The binder, an antibody Fv, covered a mixed surface on an ASCH domain-containing protein: a strand with exposed backbone, a largely hydrophobic patch beside it, and a scattering of acidic side chains. All structures and binding effects described here were computed, and none was measured.

Target sequence: MNILTLSIKQKYFDEILAGKKTHEYREIRPTNAKKYITYLCGGKEYPADAELPEEGEAELKPIKYDAIKLLTGAYTGKRPYIIVEVKNAEAVILTDENGNDIVYEHQGEEYLAAQMDYTLGKILEKHID

Starting design: VH: EVQLVESGGGLVQPGGSLRLSCAASGFSFNSYKMNWVRQAPGKGLEWVGQIVTYLSDYTTHYAESVKGRFTISRDDSKNSLYLQMNSLKTEDTAVYYCARGSNLMQPGIRYWGQGTTVTVSS VL: DIVMTQTPLSLSVTPGQPASISCKSSQSLLTKSGKNYLNWVLQKPGQSPQRLIYEASNRFSGVPDRFSGSGSGTDFTLKISRVEAEDVGVYYCMQTYQRLTFGQGTKLEIK

Structure prediction before any mutation:
């Protein structure tokens, strides 16, 4: 089982427990892309920070996680958490209000802004005190 | 393995309507904005409009030449892009292409359909 | 809108000889990180457009190395080092900095 671990604010944690929140969104930035996506190039998957083959087409692929472990509460104690099934994952390109691409600059490279959209399923485990 | 296949072209009289479809496969359709581009006989390429993703509320943008007459929509559950053309004029006669940009680091139009022909004539 | 201007609009080239096509944009396509959002596209007779060059100078997969792109800011060039019969068609520059706009096209023919 491949599990992604994320911190979440108490409000959204409670909404997931209540069944009111069925999607979890996470901004993809150059500094965090490695945990969300790979690039498929020539039939091989490469980490988001890898140097890709010079020739070839690179397609963005979400990393397959079976579940997300969501932690809330203070970092300094036992943090409450849930493990939630991931039913689907999409990496979605973002645009501004005029339909233009939004671009991040990082270490001399430009990246299109994107967001993960995780569709949540069953709560698999609850560790709430 | 990305494929875009347009359909729905045909002969129509001025003032008429026509709906074009574009079937997409080989990629996560709902994750990308999509474009319509056309080419009148013997002329160059002209951008018609675009529709963005569900996270940006499916907003649309149009070339001035078609604004108010054409409507772009998409159905992400069917991997399909649509162009509704109303109040057609003879100058709308063209081959219509759907087109998709590329990944996070390589913007631009990387994939084009084969096109579907619209003829607006009396 | 960003206006794209191509020259020449027509070229006749003897096979094996070089060809050069210029594209000028009405505003800079250069980003702060040094990328130019300029593409080159070829439309062969009777076919849909096909991709050649992205970010001004990078060839798409499967594009022969006799095609090269150069330029920055507002001035861009596509070069074919040795024109072959299969290179016949119309070449378009296209900017992806904002909503898409295209040059008028350059028709390449073989003498």
């Amino acid at each position: 089982m491949n599990i992604l671990t994320l911190s979440i604010k108490q409000k959204y944690f409670d909404e997931i427990l209540a069944g009111k929140k069925t999607h979890e969104y996470r901004e993809i930035r150059p500094t965090n892309a490695k945990k969300y996506i790979t690039y498929l190039c020539g039939g091989k998957e490469y980490p988001a920070d890898a140097e890709l083959p010079e020739e070839g087409e690179a397609e963005l692929k979400p990393i397959k996680y079976d579940a997300i472990k969501l932690l809330t509460g203070a970092y300094t104690g036992k943090r409450p958490y849930i493990i939630v099934e991931v039913k689907n994952a999409e990496a979605v390109i973002l645009t501004d209000e005029n339909g233009n691409d939004i671009v991040y600059e990082h270490q001399g490279e430009e990246y299109l802004a994107a967001q993960m959209d995780y569709t949540l399923g069953k709560i698999l485990e609850k560790h709430i005190d | 393995e990305v494929q875009l296949v347009e359909s729905g072209g045909g002969l129509v009289q001025p003032g008429g309507s026509l709906r074009l479809s574009c079937a997409a496969s080989g990629f996560s359709f709902n994750s990308y904005k999509m474009n319509w581009v056309r080419q009148a006989p013997g002329k160059g390429l002209e951008w018609v409009g675009q529709i963005v993703t569900y996270l940006s509320d499916y907003t649309t943008h149009y070339a001035e030449s078609v604004k108010g007459r054409f409507t772009i929509s998409r159905d992400d559950s069917k991997n399909s892009l649509y162009l509704q053309m109303n109040s057609l004029k003879t100058e709308d006669t063209a081959v219509y292409y759907c087109a998709r940009g590329s990944n996070l680091m390589q913007p631009g139009i990387r994939y084009w359909g084969q096109g579907t022909t619209v003829t607006v004539s009396s | 809108d960003i206006v794209m201007t191509q020259t020449p609009l027509s070229l006749s080239v003897t096979p094996g000889q070089p060809a050069s096509i210029s594209c000028k944009s009405s505003q800079s396509l250069l980003t702060k990180s040094g990328k130019n959002y300029l593409n080159w596209v070829l439309q062969k007779p009777g076919q849909s457009p096909q991709r050649l060059i992205y970010e001004a100078s990078n060839r798409f997969s499967g594009v022969p190395d006799r095609f090269s792109g150069s330029g920055s800011g507002t001035d861009f060039t596509l070069k074919i080092s040795r024109v072959e019969a299969e290179d016949v068609g119309v070449y378009y520059c296209m900017q992806t900095y904002q909503r898409l706009t295209f040059g008028q096209g350059t028709k390449l023919e073989i003498k």

Residues are numbered sequentially along each chain, not by an antibody scheme. Each mutant was built on the running best, initially the starting design, and its substitutions were kept only where stated.

## Mutant 1: heavy-chain S31M

Heavy-chain S31, in CDR-H1, hydrogen-bonded to target E90 and the A91 backbone, and paired backbone to backbone with I93. The prediction for S31M was that binding went down. No reliable pose emerged, but methionine probably fitted poorly so close to the strand.

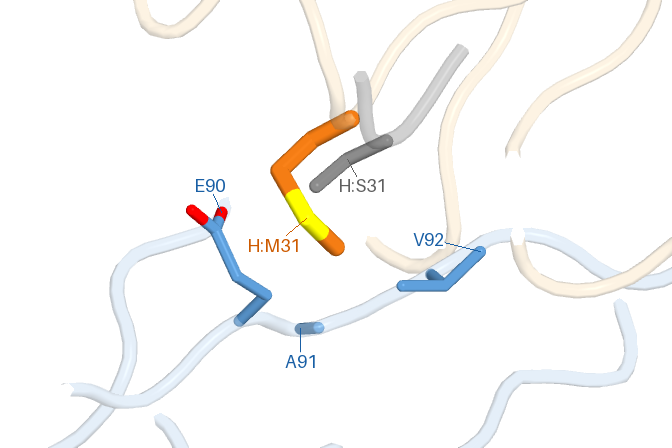
Heavy-chain S31M laid onto the earlier pose, with the old side chain gray, the new one orange, and target E90, A91 and V92 blue. Dashes in these pictures mark polar contacts in a single prediction; some don't hold up in repeat predictions, and the text doesn't count them.

## Mutant 2: heavy-chain Y111S, light-chain S33T/Q98L

Heavy-chain Y111 in CDR-H3 hydrogen-bonded to target E59, and light-chain S33 in CDR-L1 to target E110. Light-chain Q98 in CDR-L3 grazed target N100. Predicted affinity for this variant fell. Its placement was uncertain, and although disrupted bonds to the glutamates were a plausible cause, no single substitution could be blamed.

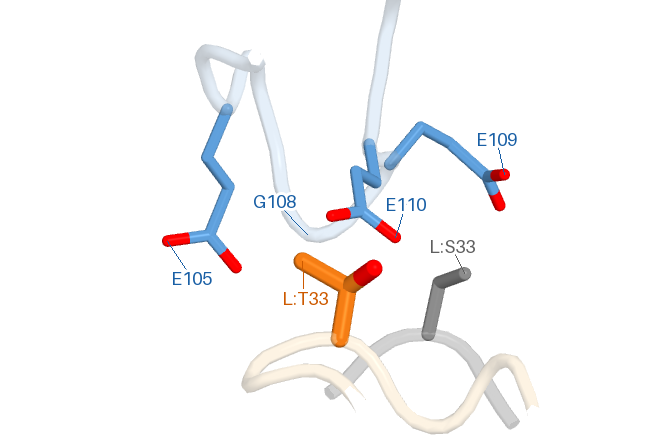
Light-chain S33T near target E105, G108, E109 and E110.

## Mutant 3: heavy-chain N30D

Heavy-chain N30 in CDR-H1 rested against target E90. As a variant of the running best, N30D was a weaker predicted binder. Its contacts could not be assigned, but exchanging an amide for a similarly sized carboxylate suggested repulsion from E90.

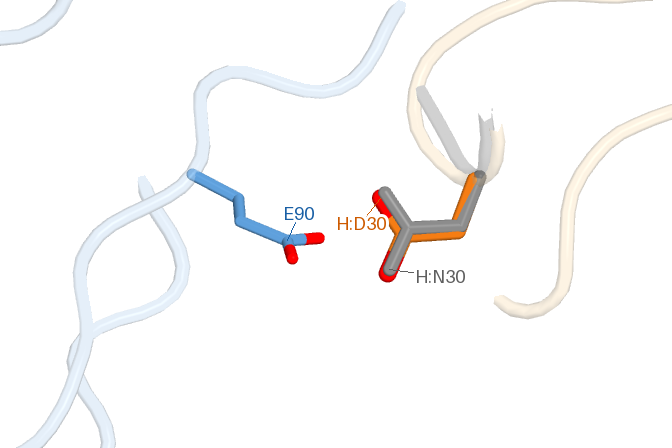
Heavy-chain N30D beside target E90.

## Mutant 4: light-chain Y37L

Light-chain Y37 in CDR-L1 hydrogen-bonded to target E110. For Y37L, the computed call was reduced binding. There was no dependable structure, though leucine's inability to donate a side-chain hydrogen bond offered a likely reason.

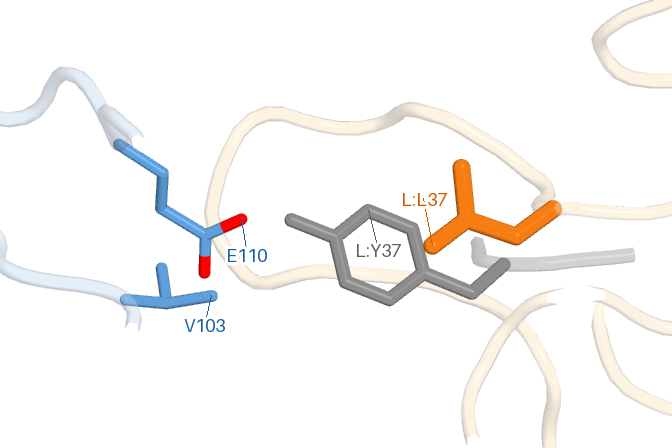
Light-chain Y37L with target V103 and E110.

## Mutant 5: heavy-chain S31R

Arginine replaced the serine that bonded to target E90, A91 and I93. Predicted affinity for S31R dropped, and the pose remained unresolved. Arginine could in principle pair with E90, but its bulk presumably outweighed that attraction.

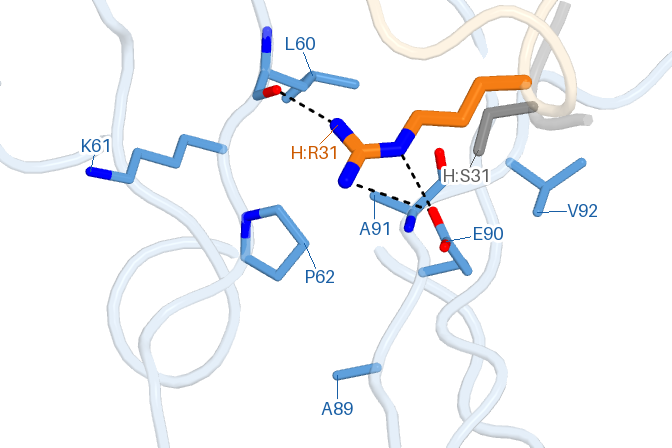
Heavy-chain S31R among target L60, K61, P62 and A89 through V92.

## Mutant 6: heavy-chain N30S/K33H/L104W

In CDR-H1, N30 touched target E90, while K33 bonded to the target's G99 backbone and formed a salt bridge with D101. In CDR-H3, L104 lay against target L60, I93 and L112. This mutant was predicted to be a far stronger binder and became the running best.

Heavy-chain W104 contacted target I28, R29, I37, Y39, L60, Y111, L112 and A114, hydrogen-bonding to Y39 and pairing backbones with L112. Heavy-chain S30 bonded to target E90 as heavy-chain S28 let go, and H33 traded the lysine's bonds for packing against target T95. Fuller coverage of the hydrophobic patch by the indole seemed a likely contributor, but the three substitutions shared the credit.

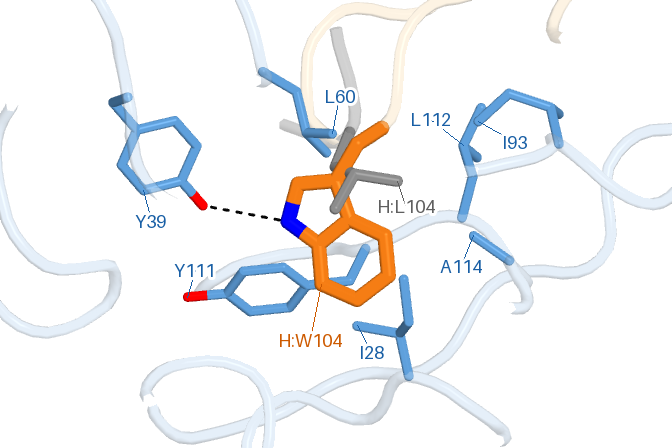
Heavy-chain L104W among target I28, Y39, L60, I93 and L112.

## Mutant 7: heavy-chain M105F

Heavy-chain M105 in CDR-H3 leaned on target Y39 and Y111. The prediction for M105F was that binding went up, and it was carried forward. Phenylalanine packed against target Y39, L52 and A58, while heavy-chain Y111 gained a bond to target E59. A rigid ring probably covered this surface better than flexible methionine.

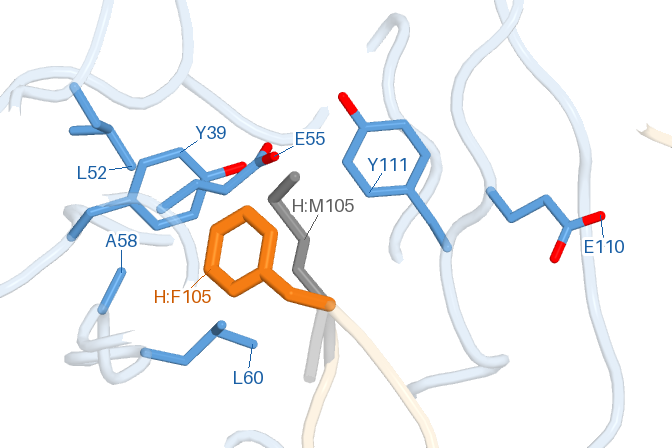
Heavy-chain M105F near target Y39, L52, A58 and Y111.

## Mutant 8: heavy-chain S31G

In the running best, heavy-chain S31 bonded to the target backbone at A91 and I93. Predicted affinity for S31G declined. Glycine kept the I93 pairing but lost the A91 bond, and several other contacts shifted. Smallness alone was apparently insufficient without serine's hydroxyl.

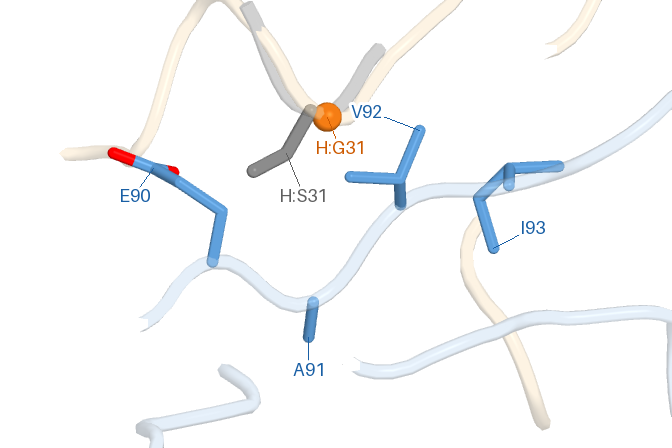
Heavy-chain S31G alongside target E90 through I93.

## Mutant 9: heavy-chain W104F

Heavy-chain W104 spanned the hydrophobic patch and hydrogen-bonded to target Y39. Against the running best, W104F was a far weaker predicted binder. Phenylalanine retained much of the packing and the backbone bond to target L112, but lost R29 and Y39. This isolated substitution suggested that the indole's reach and NH donor mattered beyond aromatic character.

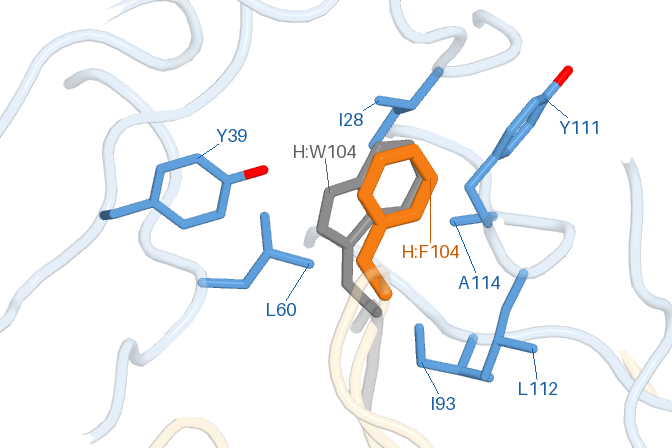
Heavy-chain W104F with target I28, Y39, L60 and L112.

## Mutant 10: heavy-chain S30P/S102N/W104S

Heavy-chain S30 bonded to target E90, S102 in CDR-H3 bonded to target D101, and W104 covered the patch. The computed call was sharply reduced binding. P30 and N102 made only glancing contacts, and S104 kept just the backbone bond to target L112. Lost indole packing probably hurt, though its cost could not be separated from that of the lost serine bonds.

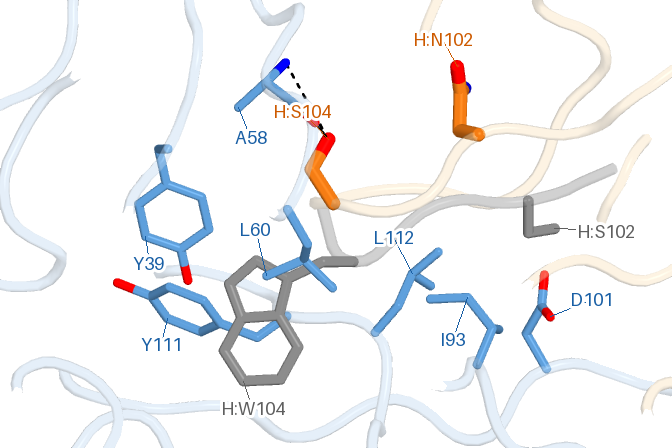
Heavy-chain W104S and S102N near target Y39, L60, I93, D101 and L112.

## Mutant 11: heavy-chain S56L

Heavy-chain S56 in CDR-H2 hydrogen-bonded to both the backbone and side chain of target T95. Predicted affinity for S56L fell steeply. Leucine touched target L94 and T95 without those bonds, while heavy-chain V52 lost its packing on T95 and heavy-chain T53 its bond to target I93. The larger side chain may have unseated the loop.

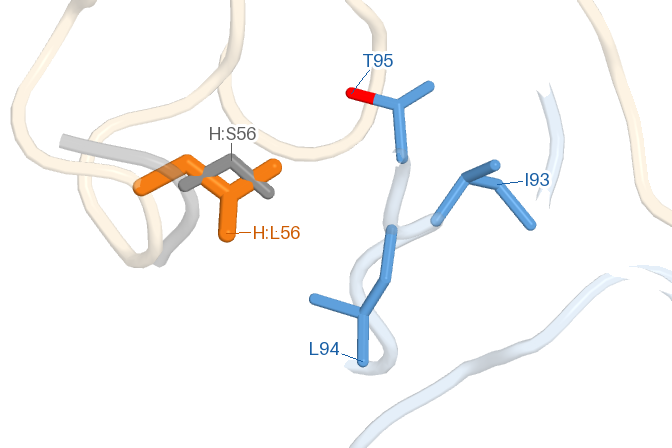
Heavy-chain S56L beside target I93, L94 and T95.

## Mutant 12: heavy-chain N103R, light-chain Y37H/Y97L

Heavy-chain N103 in CDR-H3 bonded to the target's A58 backbone, and light-chain Y37 to target E110. Light-chain Y97 in CDR-L3 had no consistent target partner. The combination was modelled as a much weaker binder. Without a trustworthy pose, the cause remained open.

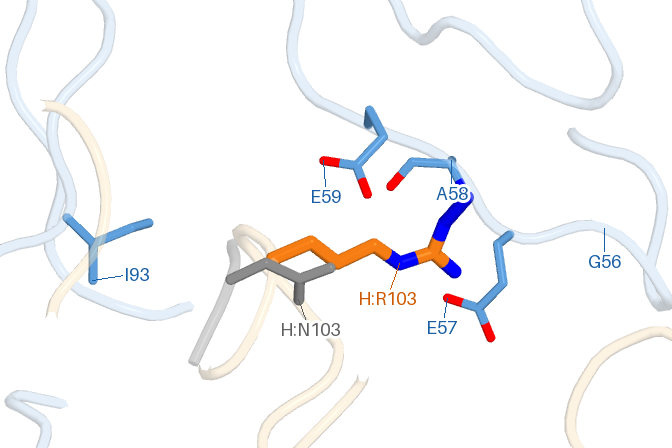
Heavy-chain N103R near target G56 through E59 and I93.

## Mutant 13: heavy-chain S31D

Aspartate replaced the serine holding the target backbone at A91 and I93. The prediction for S31D was a large drop in binding, with no settled pose. A carboxylate lacks serine's donor hydrogen and was probably also repelled by target E90.

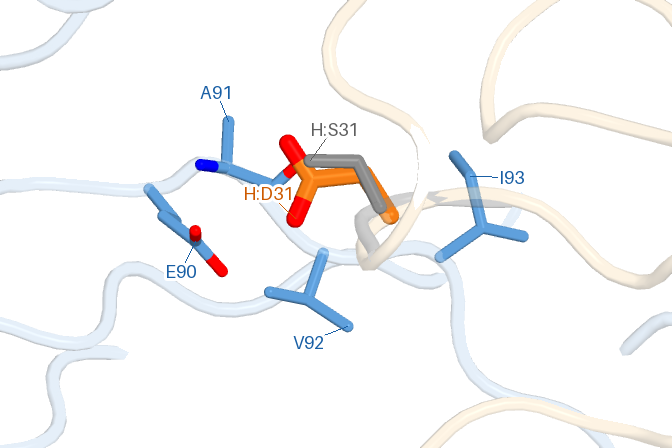
Heavy-chain S31D laid onto the earlier pose, with target E90 through I93.

## Mutant 14: light-chain Y37R

Light-chain Y37 still hydrogen-bonded to target E110. Predicted affinity for Y37R rose, making it the running best. Arginine formed a salt bridge with E110, so a charged donor apparently suited this glutamate better than a neutral one. Gains elsewhere may have helped, including a salt bridge from heavy-chain R110 to target E59.

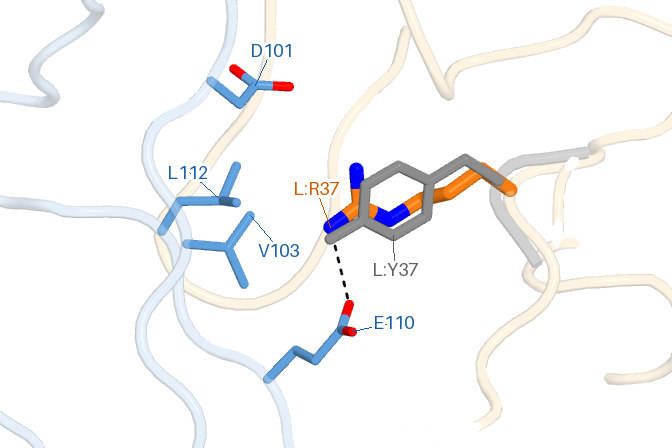
Light-chain Y37R with target D101, V103, E110 and L112.

## Mutant 15: heavy-chain Q106N

Heavy-chain Q106 in CDR-H3 only brushed target E55, G56 and L112. As a variant of the running best, Q106N was a weaker predicted binder. Asparagine gained a bond to the target's G56 backbone. Despite further gains nearby, heavy-chain W104 and P107 lost contact with target P30 and L112, respectively. These mixed changes did not clearly explain the result.

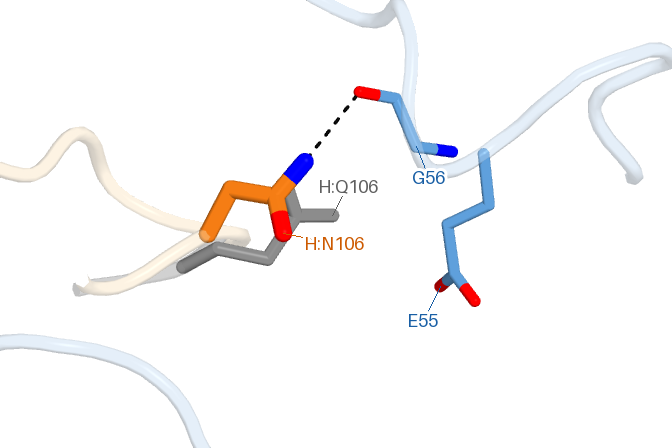
Heavy-chain Q106N beside target E55 and G56.

## Mutant 16: heavy-chain W104L/F105M, light-chain S33V

Heavy-chain W104 and F105 packed around target Y39, while light-chain S33 hydrogen-bonded to target E105 and E110. The computed call was greatly reduced binding. L104 reached only target L60, I93 and L112, and M105 only Y39. Light-chain V33 touched both glutamates without bonding. Together these losses presumably outweighed a new salt bridge from light-chain R37 to target D101.

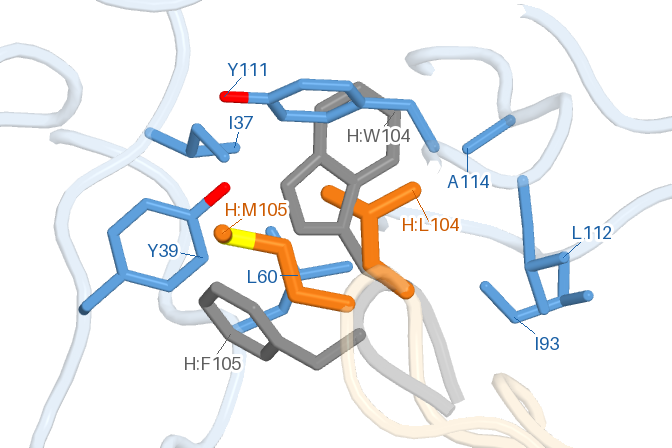
Heavy-chain W104L/F105M among target Y39, L60, I93 and L112.

## The overall best

Mutant 14 ranked highest, with predicted binding far stronger than the starting design's and a confidently modelled interface. It carried heavy-chain N30S/K33H/L104W/M105F and light-chain Y37R.

Final design: VH: EVQLVESGGGLVQPGGSLRLSCAASGFSFSSYHMNWVRQAPGKGLEWVGQIVTYLSDYTTHYAESVKGRFTISRDDSKNSLYLQMNSLKTEDTAVYYCARGSNWFQPGIRYWGQGTTVTVSS VL: DIVMTQTPLSLSVTPGQPASISCKSSQSLLTKSGKNRLNWVLQKPGQSPQRLIYEASNRFSGVPDRFSGSGSGTDFTLKISRVEAEDVGVYYCMQTYQRLTFGQGTKLEIK

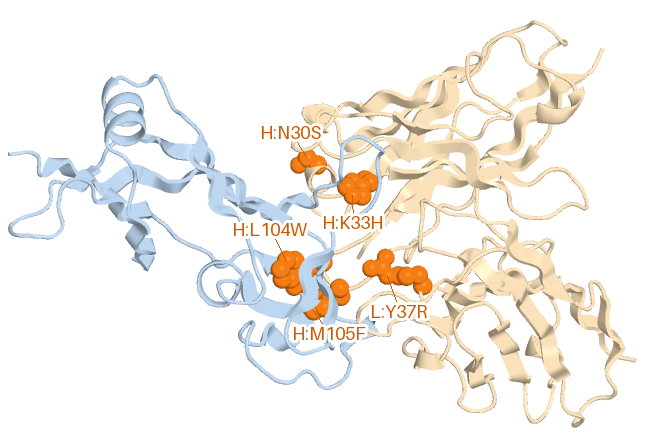
The whole final complex, with the target pale blue, the binder pale orange, and side chains differing from the start as orange spheres.

## What the target wanted

The predictions favored large aromatics in CDR-H3: tryptophan at heavy-chain 104, covering the hydrophobic patch and bonding to target Y39, with phenylalanine at 105. Along target E90 to T95, they favored small hydrogen-bonding side chains, particularly serine at heavy-chain 31 and 56. Heavy-chain S30 and H33 also lined this stretch, though neither was tested alone. Facing target E110, arginine was preferred at light-chain 37.

The predictions argued against acidic residues at heavy-chain 30 or 31, bulk or glycine at 31, smaller side chains at 104, and shortening Q106 to asparagine. They also disfavored replacing hydrogen-bond donors with leucine at heavy-chain 56 or light-chain 37.